The target is a DUF2383 domain-containing protein from Vibrio.

Target sequence: MRNENIASIIELIHSGNDIYKKAIDNIDNTSLNHVLQDLVHVREHAALELKPYAIANPQTADDTPASYTIKAREVYSDVMKEVSSDKESMYLEQLEGVESKVLKEIENVITAQPEQADNAVLLKVRSDIKSCKEKLSNISLIS

Starting antibody Fv, with heavy chain (HC) and light chain (LC) each numbered sequentially: VH: QITLKESGPTLVKPTQTLTLTCTFSGFSLSTSGVGVSWIRQPPGKALEWLASIYWNDSKRYNPSLKSRLTVTKDTSKNQVVLTMTNMDPVDTATYYCARIEYDYFAYWGQGTLVTVSS VL: DIQMTQSPSSLSTSVGDRVTITCRASQDIYNVLAWYQQKPGKAPKLLIYDGYSLQSGVASRFSGSGSGTDFTFTISSLQPEDVATYFCQQFLPYQYTFGQGTKLEIK

Folding the sequences together gives this model.
């Protein structure tokens, strides 16, 4: 199951998108919500790019998706803690935390799997997720 | 504040084994995603990567030098150790250790010049 | 093995001039490239990562562009403190490869 860890990254991205969508639904700032929607698009594209590498053995995927959904919720438990009284600041901190958890899992996989082809797409995805995190940090510094 | 410092001999003879220690502070190798690399620079020449070690004890070596290199860590002492066997005058260089951040190096030691001469 | 070819090897220009340095990879490395500055007797300083992202604390006159095989590093208006050697770096396939460097001097 050399791509088992890629499936966990994809699930972290999907679960994190639910947190993005909750933030968009609860933030009244149209300009900020457009930025967040653009980040969700980048993240959805990243998950699509990784998908071929997660389905190398489709016969095991049935148990894998349910297990990764539970693990993703556990990974994000620390992210969901309240860290600010301001609604926008709270969501921006949570979303930065989401990106930090995805990047941590990508680093775990990269250090364990030296195969260049899988790592090349994963490295591109790491760069895209880093860019999302940096955009979130820049918004926090301005506001 | 993140700092790294290289220590070890500054002069070795041909055929001897070089052992260098990187002592660092401001971060831990118990932290997921963190690593340390050894990189050298011969006088007036390009940087050359030697070896890397990560928090999970995963190791990477420059393939052209792999048979001569060993990298180890002591997480409790905040140290990484490089061993390089069969030193030659062409190995004369400044040796750096650097913290790995997403495979880029934002934090470097000051470097230590190692001269290999008979 | 991915080879990095950096050009020019040296460059002499005037304060206020725009400086352009290129790195070319022998294979597609996406945006997996960084630029470093190194002054004599000092360790390298990271300026640009992931092709175009500016490292924290680095002046905005420095920029990077490109992807795939052709990468460009730019100083928009050269300052006296920018005299240094500049290197590119990539890490596919998990082998950190550095360009041979460009020595930048002021006339």
């Amino acid at each position: 199951m050399r791509n088992e860890n890629i499936a966990s990254i994809i699930e972290l991205i999907h679960s994190g998108n639910d947190i993005y969508k909750k933030a968009i639904d609860n933030i009244d700032n149209t300009s900020l919500n457009h930025v967040l929607q653009d980040l969700v698009h980048v993240r959805e594209h990243a998950a699509l790019e990784l998908k071929p590498y997660a389905i190398a053995n489709p016969q095991t995927a049935d148990d894998t998706p349910a297990s990764y959904t539970i693990k993703a919720r556990e990974v994000y438990s620390d992210v969901m803690k309240e860290v600010s009284s301001d609604k926008e600041s709270m969501y921006l901190e949570q979303l930065e935390g989401v990106e930090s958890k995805v990047l941590k899992e990508i680093e775990n996989v990269i250090t364990a799997q030296p195969e260049q082809a899988d790592n090349a797409v994963l490295l591109k995805v790491r760069s895209d997720i880093k860019s999302c995190k940096e955009k979130l940090s820049n918004i926090s510094l301005i506001s | 504040q993140i700092t790294l410092k290289e220590s070890g001999p500054t002069l070795v003879k041909p055929t001897q084994t070089l052992t260098l220690t990187c002592t660092f502070s401001g971060f831990s190798l118990s932290t997921s995603g963190v690593g340390v690399s050894w990189i050298r620079q011969p006088p007036g020449k390009a940087l050359e990567w030697l070896a890397s070690i990560y928090w999970n004890d995963s190791k990477r070596y420059n393939p052209s030098l792999k048979s001569r290199l060993t990298v180890t860590k002591d997480t409790s002492k905040n140290q990484v150790v490089l061993t390089m066997t069969n030193m030659d005058p062409v190995d004369t260089a400044t040796y750096y250790c650097a913290r790995i951040e997403y495979d880029y190096f934002a934090y470097w030691g000051q470097g230590t010049l190692v001269t290999v001469s008979s | 093995d991915i080879q990095m070819t950096q050009s020019p090897s040296s460059l002499s220009t005037s304060v206020g001039d725009r400086v352009t340095i290129t790195c070319r990879a022998s294979q597609d490395i996406y945006n997996v490239l960084a630029w470093y500055q190194q002054k004599p007797g000092k360790a390298p300083k990271l300026l640009i990562y992931d092709g175009y992202s500016l490292q924290s604390g680095v002046a905005s006159r420095f920029s990077g562009s490109g992807s795939g095989t052709d990468f460009t590093f730019t100083i928009s208006s050269l300052q006296p403190e920018d005299v240094a050697t500049y290197f590119c770096q990539q890490f596919l396939p998990y082998q950190y490869t550095f360009g041979q460097g460009t020595k930048l001097e002021i006339k």

All structures and binding effects here are computed predictions that await experimental testing.

The mutant LC Y30H, in CDR-L1, underperforms the starting design in silico. Tyrosine lies against target Ala120 and Lys124, whereas histidine keeps only Ala120. The smaller ring probably covers this helix less well, and new contacts from CDR-L3 do not appear to compensate.

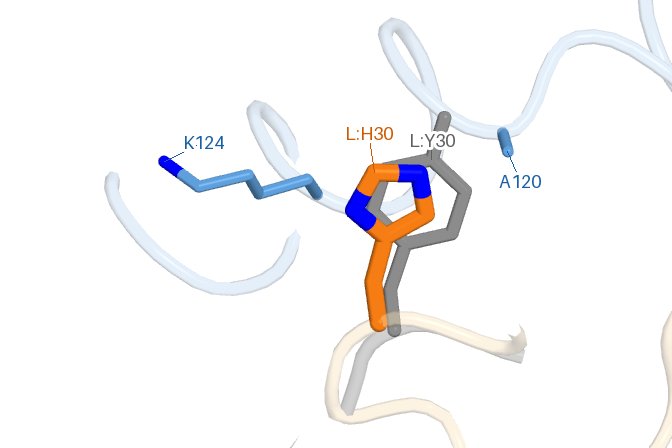
LC Y30H, with the old side chain in gray, the new one in orange, and target Ala120 and Lys124 in blue. Each close-up shows one of several predicted models, with close polar atoms joined by dashes; the text counts only contacts that most of the models share.

Together, LC N31K in CDR-L1 and LC Y94Q in CDR-L3 outperform the start in silico and become the running best. LC Asn31 hydrogen-bonds to target Ser127; lysine rests against that serine, forms a salt bridge with target Asp128 and bonds to Ser131. LC Gln94 gives up tyrosine's packing against target Ile110 and Pro114 and only grazes Asn119. The binder also shifts, bringing hydrogen bonds from LC Tyr30 to target Asp128 and from LC Ser53 to target Glu134. The charge pairing plausibly helps, but neither substitution is tested alone.

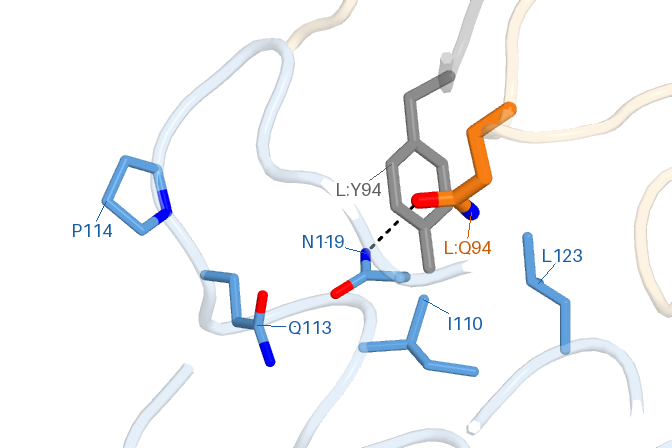
LC Y94Q among target Ile110, Pro114, Asn119 and Leu123.

LC V32I, in CDR-L1, outperforms the running best in silico and is carried forward. Both valine and isoleucine make only marginal contact with target Leu123 and Ser127. The extra carbon may improve local packing, but the contacts do not explain the gain.

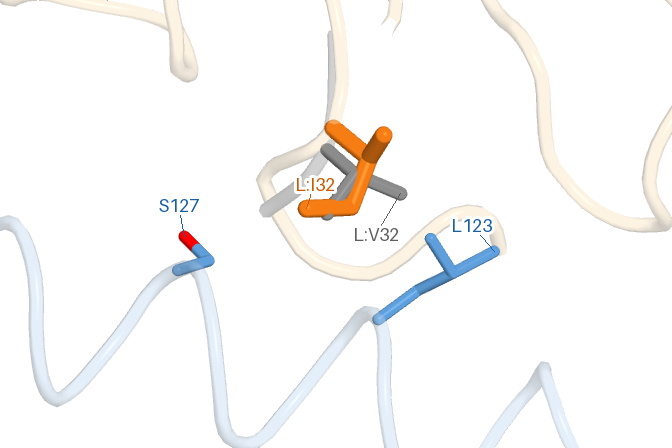
LC V32I beside target Leu123 and Ser127.

With HC G33R in CDR-H1, the design underperforms by a wide margin in silico. Glycine skims target Glu107, Asn108 and Thr111, and the arginine mutant cannot be placed reliably on the target. There may be too little room for a long side chain.

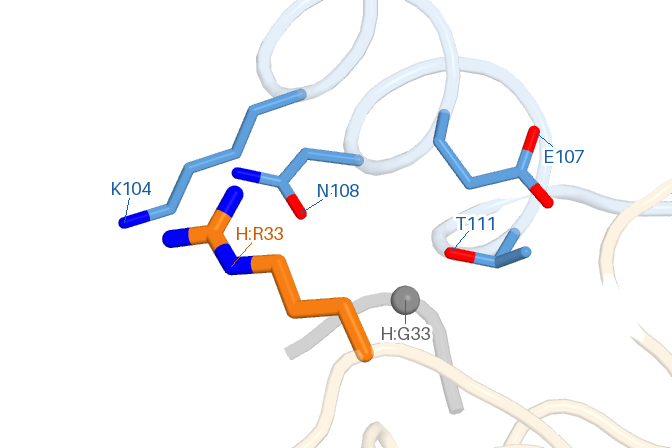
HC G33R laid onto the earlier pose, with target Lys104, Glu107, Asn108 and Thr111.

Pairing HC G33L with HC D103E in CDR-H3 greatly underperforms the running best in silico. Leucine replaces glycine's glancing contacts with packing against target Leu103, Lys104 and Glu107, while glutamate retains aspartate's salt bridge to target Arg126. Nearby hydrogen bonds rearrange, and HC Ser32 loses its bond to target Asn108. Crowding at HC position 33 would fit both this and the arginine result, although HC D103E may contribute.

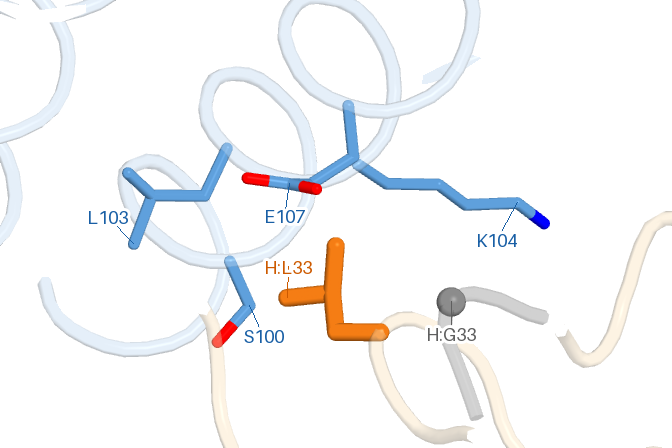
HC G33L near target Leu103, Lys104 and Glu107, with the old binder laid onto the new pose.

In CDR-H3, HC Y102W underperforms heavily in silico. Tyrosine sits against target Glu107, Arg126 and Lys130 and has a backbone hydrogen bond with Arg126. Tryptophan still meets both basic residues and reaches target Leu103, but loses that bond and the Glu107 contact. The larger ring may unseat the loop.

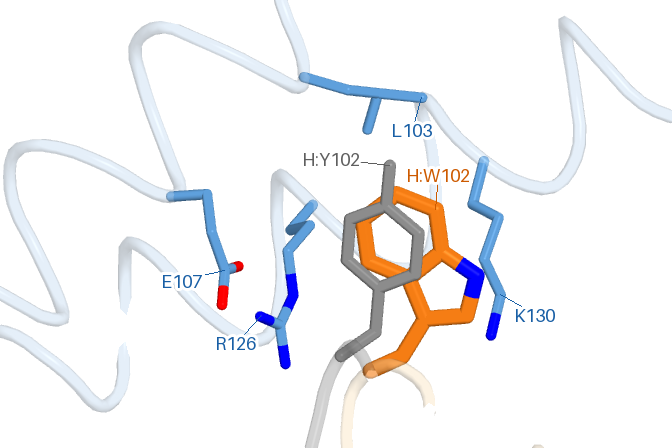
HC Y102W with target Leu103, Glu107, Arg126 and Lys130.

The CDR-L1 substitution LC Y30V greatly underperforms in silico. In the running best, tyrosine lies along target Lys124 and Asp128 and hydrogen-bonds to the latter; with valine, the binding geometry is uncertain. Taken with histidine, this suggests that the site needs tyrosine's reach and hydroxyl.

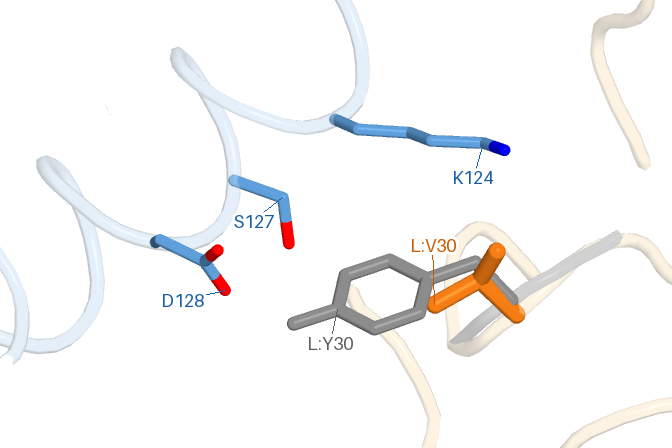
LC Y30V laid onto the earlier pose, with target Lys124, Ser127 and Asp128.

HC R60D reverses a charge in CDR-H2 and underperforms severely in silico. Arginine leans on target Pro114, and the mutant yields no dependable model of the complex. Aspartate is much shorter and might be repelled by nearby target Glu115.

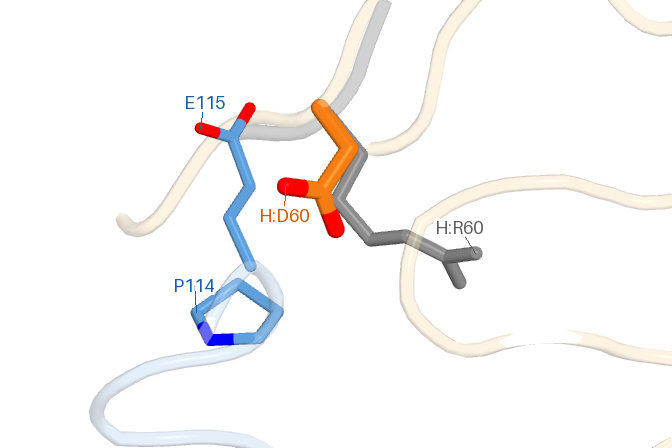
HC R60D laid onto the earlier pose, with target Pro114 and Glu115.

In silico, HC Y102T underperforms the running best by a large margin. Threonine removes the ring that spans target Glu107, Arg126 and Lys130, and its own contacts cannot be assigned with confidence. Since both a smaller and a larger residue do poorly, tyrosine's particular shape seems to matter.

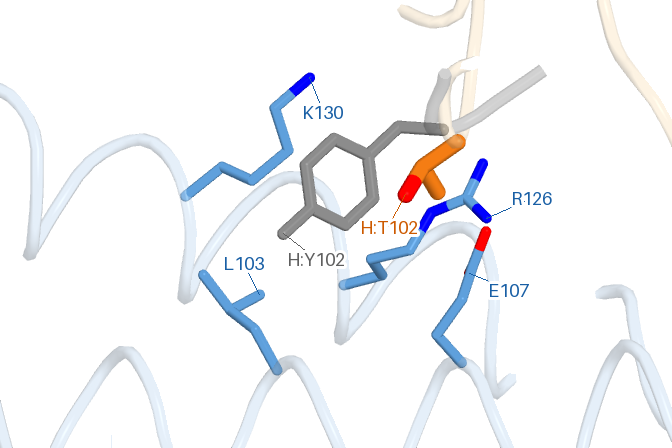
HC Y102T laid onto the earlier pose, with target Glu107, Arg126 and Lys130.

The mutant HC Y104S, also in CDR-H3, strongly underperforms in silico. This tyrosine only brushes target Lys130, yet serine leaves the binder without a reliable placement. So slight a contact does not account for the loss; the ring may instead support the loop.

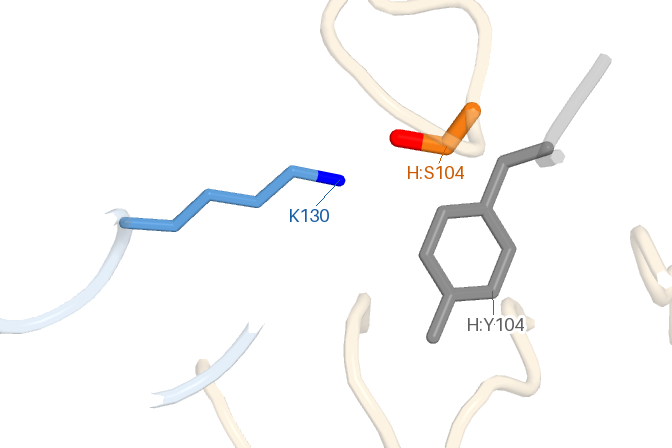
HC Y104S beside target Lys130.

HC S32H, in CDR-H1, underperforms in silico. Histidine preserves serine's hydrogen bond to target Asn108 and adds contact with Lys104. However, HC Tyr54 and Ser58 leave target Pro114, and the bond to target Thr111 passes from HC Trp55 to HC Asn56. Accommodating the ring may cost more in the neighboring loop than it gains locally.

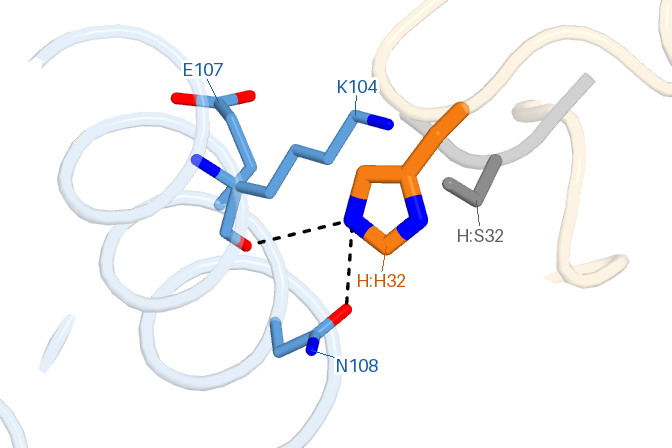
HC S32H near target Lys104, Glu107 and Asn108, with the old binder laid onto the new pose.

A design carrying HC N56L in CDR-H2 underperforms heavily in silico. Asparagine sits at the fringe of target Thr111 and Ala112, and no trustworthy arrangement emerges with leucine. The asparagine hydrogen-bonds to target Thr111 in several other designs, so losing its polar amide is a possible cause.

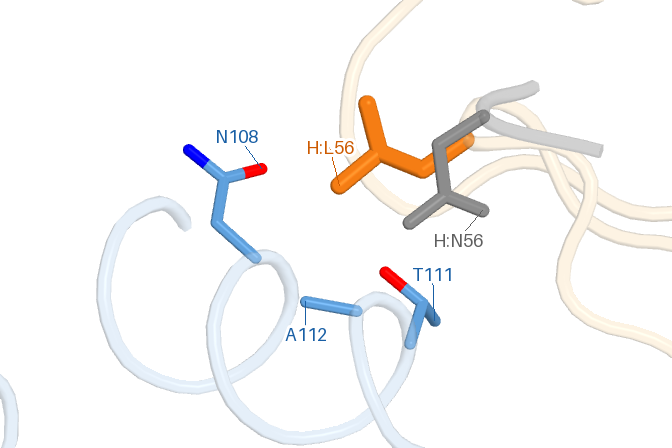
HC N56L laid onto the earlier pose, with target Asn108, Thr111 and Ala112.

HC R60W greatly underperforms the running best in silico. Tryptophan keeps arginine's contact with target Pro114, extends over Ile110 and Thr111, and bonds to the Thr111 backbone. Meanwhile, HC Tyr54 and Ser58 lose target Pro114, and HC Trp55 loses its bond to target Thr111. Alongside the aspartate result, this suggests that a flexible, positive side chain suits the position better than added bulk or negative charge.

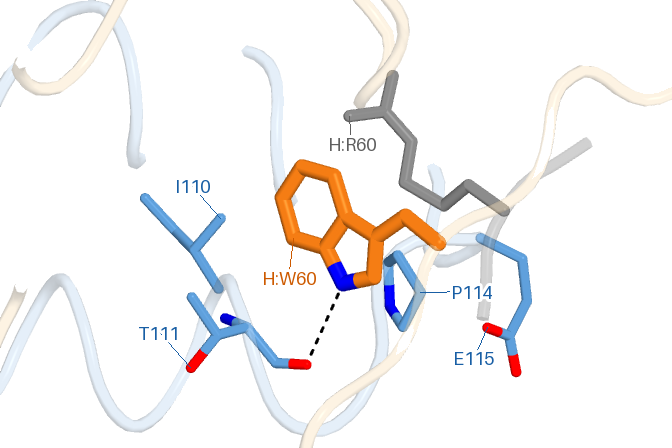
HC R60W with target Ile110, Thr111, Pro114 and Glu115.

Combining LC I32Q in CDR-L1 with LC S53K in CDR-L2 gives a mutant that underperforms by a wide margin in silico. Where isoleucine makes only light contact, glutamine presses against target Leu123 and bonds to Arg126. Lysine trades serine's hydrogen bond to target Glu134 for one to Ser131, while lying against both. Burying a polar amide or losing the Glu134 bond could be costly, but the two effects cannot be separated.

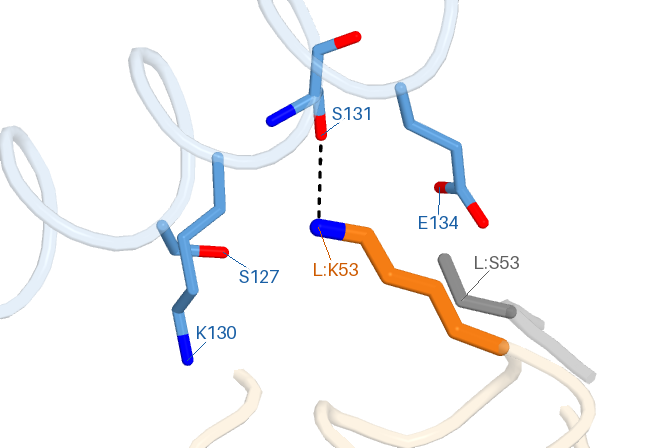
LC S53K with target Ser127, Lys130, Ser131 and Glu134.

LC F91Y, in CDR-L3, outperforms the running best in silico and is kept. Phenylalanine nestles against target Leu123, whereas tyrosine only grazes Leu123 and Arg126. Hydrogen bonds appear elsewhere, from the HC Tyr102 backbone to target Glu107, from HC Tyr104 to target Lys130, and from LC Lys31 to the target Ser127 backbone. HC Tyr54 and Arg60 release target Pro114. The benefit is probably indirect, through a small resettling of the loops.

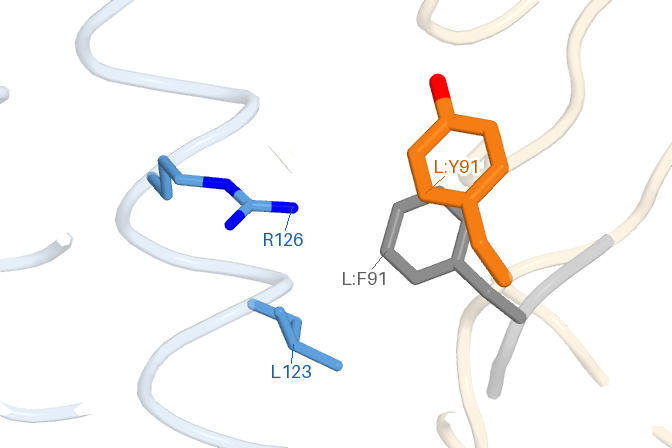
LC F91Y beside target Leu123 and Arg126.

The best design overall carries LC N31K, V32I, F91Y and Y94Q. It far outperforms the start in silico, and its interface is predicted with confidence.

Final sequence: VH: QITLKESGPTLVKPTQTLTLTCTFSGFSLSTSGVGVSWIRQPPGKALEWLASIYWNDSKRYNPSLKSRLTVTKDTSKNQVVLTMTNMDPVDTATYYCARIEYDYFAYWGQGTLVTVSS VL: DIQMTQSPSSLSTSVGDRVTITCRASQDIYKILAWYQQKPGKAPKLLIYDGYSLQSGVASRFSGSGSGTDFTFTISSLQPEDVATYFCQQYLPQQYTFGQGTKLEIK

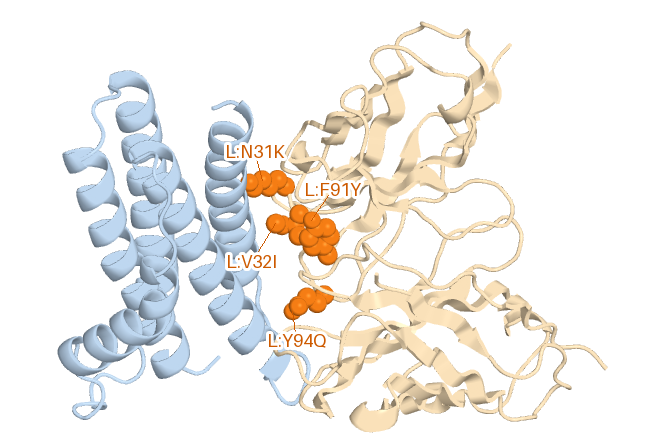
The final complex, with the target in pale blue, the binder in pale orange and the substituted side chains as orange spheres.

The predictions favor a binder that meets this target's charged helical face with tyrosines and complementary charges. In CDR-H3, that means HC Tyr102 across target Glu107, Arg126 and Lys130, HC Asp103 paired with target Arg126, and HC Tyr104 bonded to target Lys130. LC Tyr30 and Lys31 engage target Asp128, while the hydroxyls of LC Tyr49, Tyr52 and Ser53 serve target Ser131 and Glu134. Near target Leu123, the favored design has nonpolar LC Ile32 and Leu92, along with LC Tyr91 and Gln94, the last supported only jointly with LC Lys31.

Toward the target's loop, the predictions prefer small residues at HC positions 32 and 33, polar HC Asn56 against target Thr111, and HC Arg60, which ends up bonding to target Gln116 and the backbone of Ile110 and Gln113. They disfavor bulk at those CDR-H1 positions, replacing LC Tyr30 or HC Tyr102 and Tyr104, and making HC Asn56 or Arg60 hydrophobic or the latter acidic. Extra contacts at one residue are a poor guide to predicted binding, and lightly engaged residues may still be needed.